User: A tryptophan on a strand of my target, Peptidase M15A C-terminal domain-containing protein, sits in a site rich in polar side chains. What suits a minibinder there?

Target: MKLSENFTLDELVKSQTAIRRGIKNEPNAEEIAALKALAENVLQPIRDYFKRPVVITSGFRGEELNHLTGGSVTSQHCLGEAGDLEIPGVSNFEIAKWVEKRLIFDQCILEFYTPGQPNSGWVHVSYTTKRKNRKQTLTAYRQGSATVYKPGLTP

Starting binder: MLKYDLNLNNSDDLHEFKVQVDEKYGGKKIDEKTLKALTAEFLKEIGDYSEEKFDYFFNKGKFIFLQ

The predicted pose of the binder on its target:
Amino acid sequence: MKLSENFTLDELVKSQTAIRRGIKNEPNAEEIAALKALAENVLQPIRDYFKRPVVITSGFRGEELNHLTGGSVTSQHCLGEAGDLEIPGVSNFEIAKWVEKRLIFDQCILEFYTPGQPNSGWVHVSYTTKRKNRKQTLTAYRQGSATVYKPGLTP
Amino acid sequence: MLKYDLNLNNSDDLHEFKVQVDEKYGGKKIDEKTLKALTAEFLKEIGDYSEEKFDYFFNKGKFIFLQ
């Protein structure tokens, strides 16, 4: 099933972790509709602007998969509203700054980015149809075994 | 960008790798030598070892765990 010109349902749901662990990762109709909205409003515009394949490293996560991959119990991945991505050859900071400037989105998080290391970390983006999108930008880093967030794209 | 197209599409292995390292070391300092060993161990466990995969996971891990 295509969600947009360059994004399919399969690539937003497929999980190597789920396959290896023998768990199901199957979105319901509401979650599929959320993934379609994310693809149309955020992922496809990113793909169109940067003109390079977008690597989706995580999309929809059922509860069990979300736990196994270290996600928060309140994660938008569990709602089909979020994706983690990178674009080989494009800095994650540049992707996040472009999203902040050009799109309507709920969260855009620069995760584990190291200044001067363009391909460090990844970008978390989300979109919701359930409420006004927040246009919230965050930067995430590791403190001990925990993830800590600070406001803005502040690498 | 120093890296170009690595064929890692639709892979959440990096997220699982991070969880496993966090479970083993839970906030303890990890040196580069230890991270190399953990990276190789993970890729062998999942049956996906290659020099390209090792470089990808090890470099991502440096920015996550050694920073």

Reply: That is the target's W122, which meets L14 and H15 on the binder's first helix. All structures here come from a model, and their effects on binding are computed rather than measured. Each round alters the template, the best binder so far.

User: Binder E16, in helix 1, hydrogen-bonds to target T17 and pairs with R20 and R21. F63, in helix 3, rests against target T114, Q117 and S120. What do E16K and F63H do?

Reply: They are predicted to diminish binding. The binder shifts, H63 bonds to target N119, and K16 lies near target R20, where charge repulsion probably contributes.

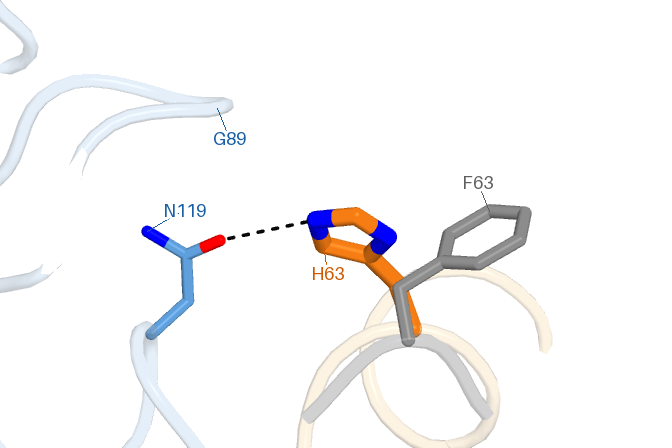
F63H near G89 and N119, with the old side chain gray, the new orange and target residues blue. Dashes in these pictures mark polar contacts in a single prediction; a bond that most other predictions lack is treated as absent in the text.

User: What about L8T, at a loop position without a steady partner, and F65K, where helix 3 leans on target R142?

Reply: The pair scores below the template. T8 stays free and K65 only grazes R142, which may prefer an aromatic neighbor to another positive charge.

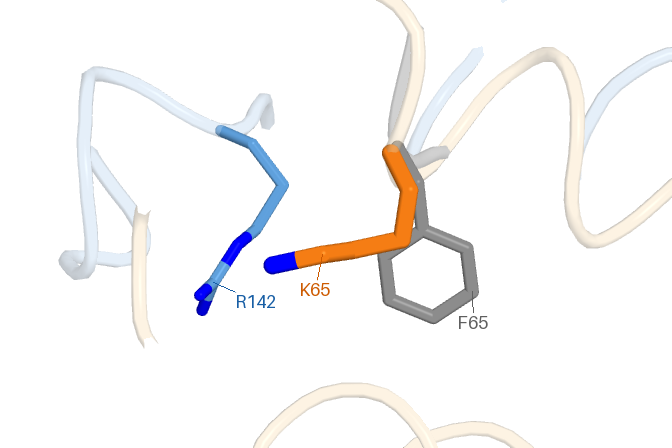
F65K beside target R142.

User: Loop residue D12 hydrogen-bonds to target S15, T17 and the backbones of Q16 and T57. Suppose D12V accompanies F65M, at that R142 contact?

Reply: Predicted binding diminishes sharply, and no reliable pose emerges. Valine's side chain cannot form hydrogen bonds, a plausible cause, though F65M may share the blame.

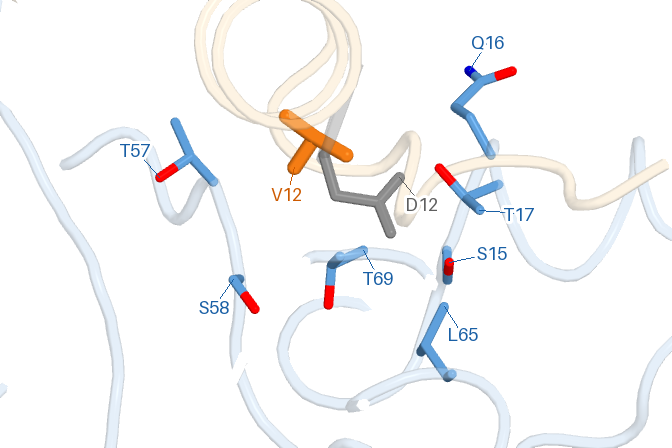
D12V overlaid on the earlier pose, near target S15, Q16, T17 and T57.

User: And D22N with I46V? In helix 1, D22 pairs with target R142 and touches S145, while I46 in helix 2 contacts target R20.

Reply: This variant scores far below the template and cannot be placed confidently. Losing a charge and shortening a side chain could loosen both arginine contacts.

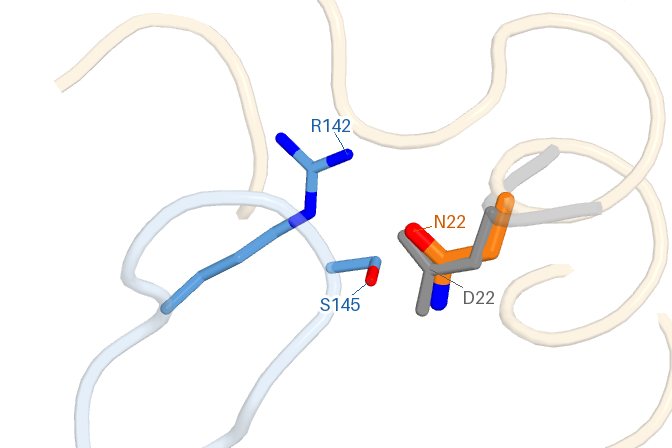
D22N overlaid on the earlier pose, beside target R142 and S145.

User: Loop residue S11 brushes target Q16, I56 and T57, and D13 in helix 1 forms a salt bridge with target R20. How do S11K and D13L fare?

Reply: They are predicted to boost binding, and both enter the template. K11 bonds to the backbones of target D10, E11, K14 and Q16 and lies along I56, T57 and S58, while L13 packs against target Q16. Lysine's reach toward backbone carbonyls may outweigh the lost bridge, but neither substitution is isolated.

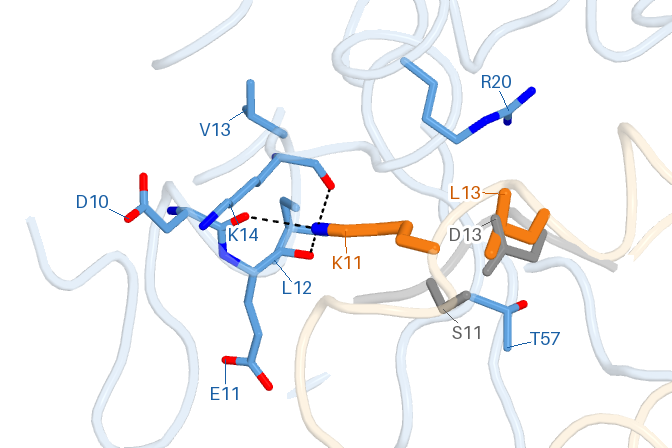
S11K and D13L with target D10, E11, K14, R20 and T57.

User: Loop residue L6 now touches target P53 and V55, and K18 in helix 1 meets target F112. What follows from L6F and K18M?

Reply: The result scores above the template and replaces it. F6 has no steady partner, but M18 contacts both target F112 and W122, and binder I64 gains target R142. Flexible, nonpolar methionine plausibly suits that aromatic pair better than lysine.

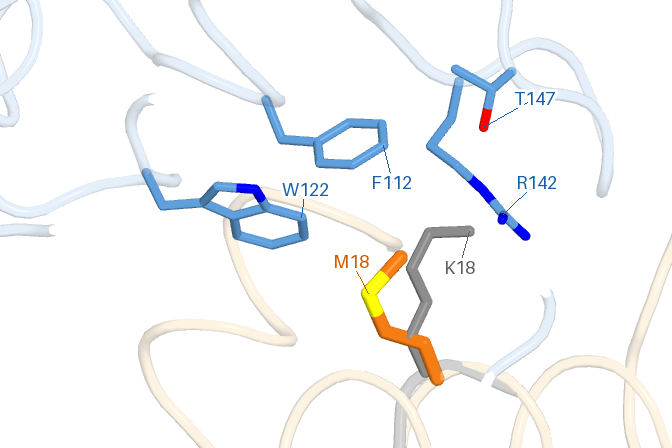
K18M among target F112, W122, R142 and T147.

User: In helix 1, L13 touches target Q16, and E16 still engages target T17, R20 and R21. What of L13I with E16M?

Reply: Expected binding is greatly diminished, with no dependable pose. As in the first round, losing the glutamate's salt bridges is a likely factor, though branched isoleucine may also fit poorly.

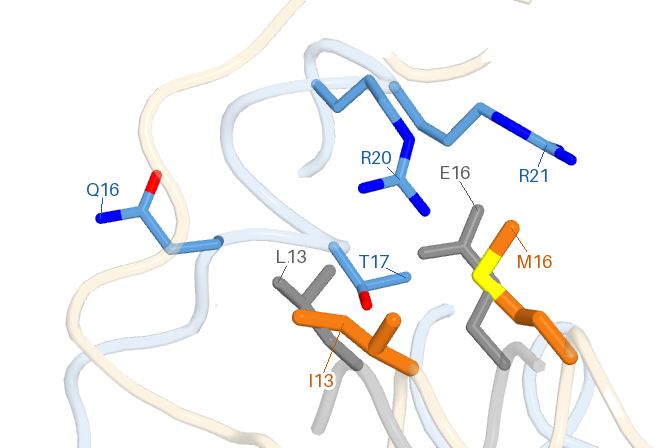
L13I and E16M near target Q16, T17, R20 and R21.

User: How about N7M and N9H in the loop? N7 has no regular partner, and N9 skims target Q16.

Reply: They score about level with the template, which stays. M7 picks up target V55, while H9 still only skims Q16. These contacts seem peripheral.

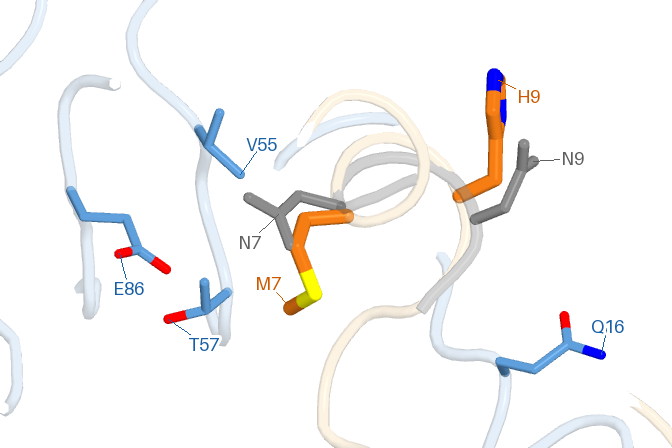
N7M and N9H with target Q16, V55, T57 and E86.

User: L14 sits against target W122, and Y56 in helix 3 hydrogen-bonds to target E86. What happens with L14W and Y56K?

Reply: That combination scores far below the template, leaving its placement uncertain. Tryptophan may crowd the interface, or lysine may fail to replace tyrosine despite having a charge that complements E86.

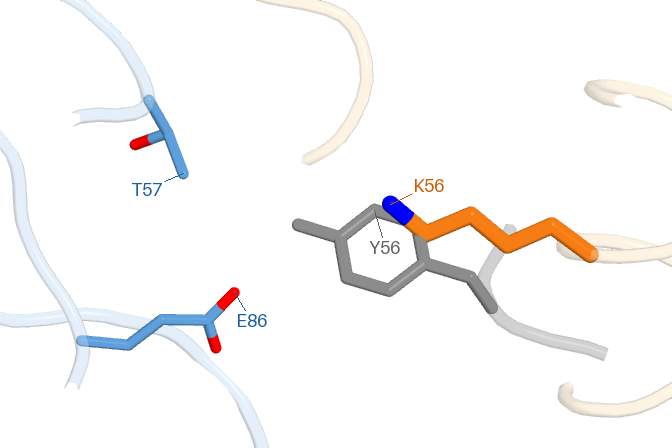
Y56K near target T57 and E86.

User: Consider K3L and K60M. Loop residue K3 has no lasting contact, while K60 in helix 3 pairs with target E86 and bonds to the backbones of N119 and G121.

Reply: They are predicted to diminish binding severely, and no convincing pose appears. Methionine lacks the charged amino group behind those K60 contacts, making that substitution the likelier cause.

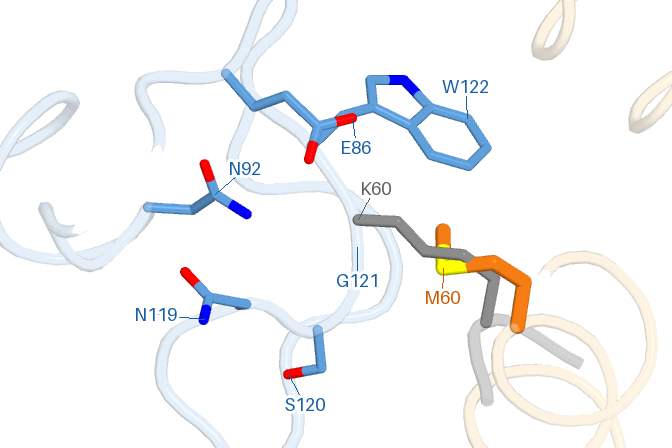
K60M among target E86, N119, G121 and W122.

User: And D5N with F63N? D5 is in the loop without a steady partner, and F63 still lies against target T114, Q117 and S120.

Reply: Together they boost predicted binding and are carried forward. N5 remains free, while N63 hydrogen-bonds to T114 and Q117 and still touches S120. This polar target loop appears to reward well-placed hydrogen bonds.

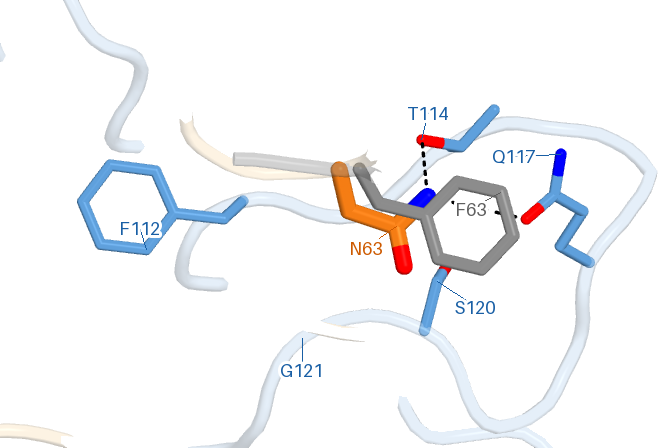
F63N beside target T114, Q117 and S120.

User: D12 now engages target S15, T17, T57, S58 and T69. H15 touches target T69 and W122 and bonds to D84. What do D12H and H15M give?

Reply: A design scoring far below the template, without a trustworthy pose. Both substitutions could disrupt hydrogen bonds, so their effects cannot be separated.

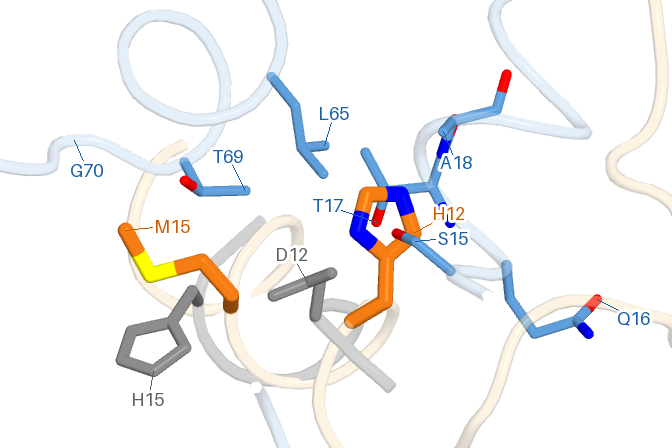
D12H and H15M overlaid on the earlier pose, near target S15, T17 and T69.

User: Suppose H15M comes instead with N10D, where the loop just reaches target T57?

Reply: Modelled binding is again greatly diminished. Binder D10 bonds to the backbone of target Q16, and M15 touches target R61 and T69 but neither D84 nor W122. Binder K11 also moves near the like-charged R61. Either the missing histidine or the rearranged loop could be responsible.

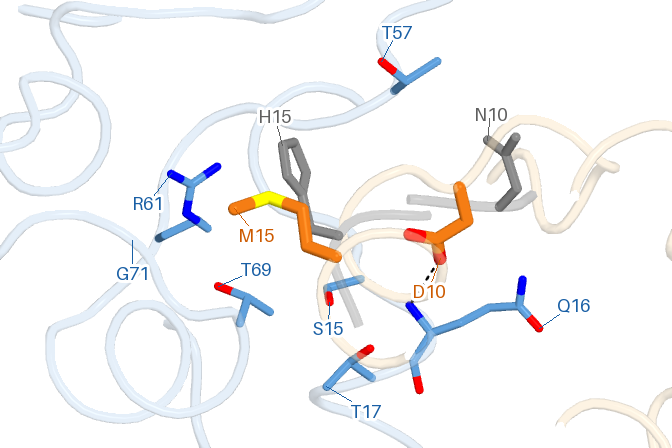
H15M and N10D with target Q16, T57, R61 and T69.

User: What if D12H, at that same loop site, joins N63S? N63 currently bonds to target T114 and Q117.

Reply: This scores far below the template, with no credible placement. Every variant replacing D12 lacks a reliable pose, suggesting that the compact aspartate anchors the loop, although it never changes alone.

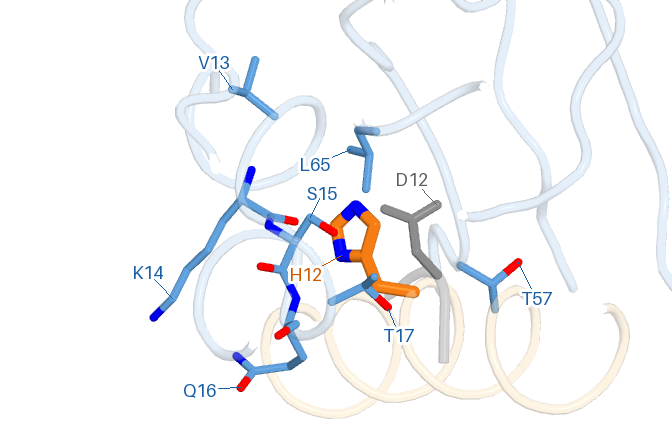
D12H overlaid on the earlier pose, near target S15, Q16, T17 and T57.

User: K11 bonds to the backbones of target E11 and Q16 and touches K14, I56 and T57. V19, in helix 1, meets target T69. How do K11R and V19P compare?

Reply: They are predicted to diminish binding. R11 merely grazes T57, P19 keeps T69, and binder D12 trades several contacts. Arginine's broader tip may not fit where lysine does, and proline may strain the helix.

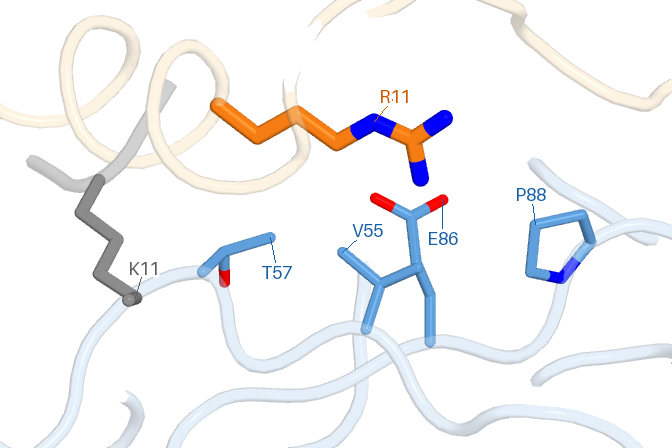
K11R near target V55, T57, E86 and P88.

User: Loop residue L2 lightly contacts target P88. What about L2V alongside L14W, at the W122 contact?

Reply: The pair scores below the template. V2 has no steady partner and W14 still meets W122, so the contacts offer little explanation. Since a pose survives here, Y56K may have driven the larger drop seen earlier with L14W.

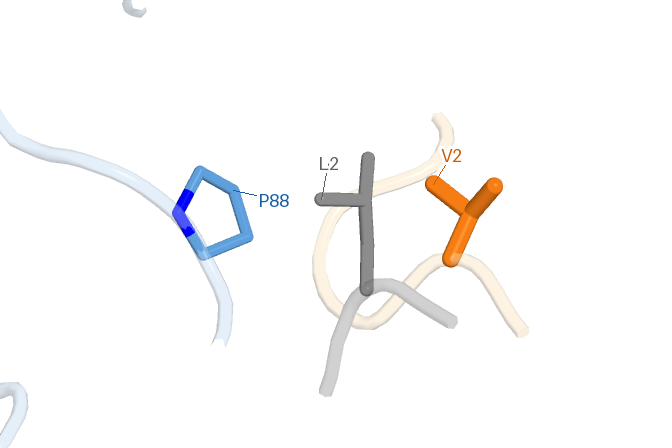
L2V beside target P88.

User: Which design comes out best?

Reply: The template carrying S11K, D13L, L6F, K18M, D5N and F63N scores far above the start, with a confidently predicted interface.

Its sequence: MLKYNFNLNNKDLLHEFMVQVDEKYGGKKIDEKTLKALTAEFLKEIGDYSEEKFDYFFNKGKNIFLQ

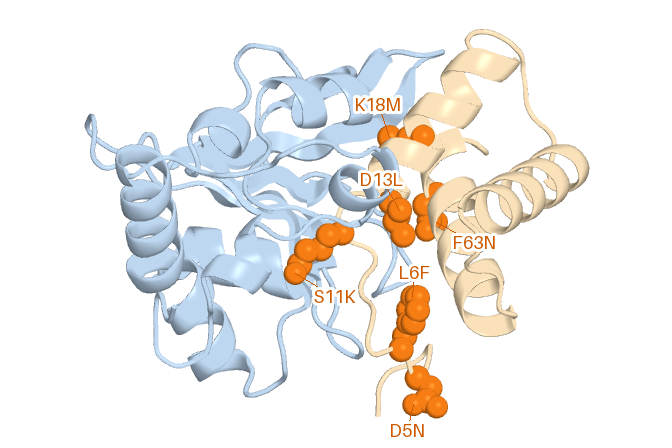
The final complex, with the target pale blue, the binder pale orange and substituted side chains as orange spheres.

User: What does this target want from a binder?

Reply: The predictions favor a binder loop with lysine at 11 to reach the target's backbone and aspartate at 12 to bond with target S15 and S58. In helix 1, they favor L14 and M18 against the target's aromatic patch of W122 and F112, H15 toward target D84, and acids at 16 and 22 facing target R20, R21 and R142. In helix 3, they favor Y56 and K60 around target E86, and N63 beside target T114 and Q117.

They argue against stripping these polar anchors, putting lysine next to the target's arginines, enlarging L14 or placing proline in helix 1. Because the substitutions come in pairs, each single-position preference remains an inference.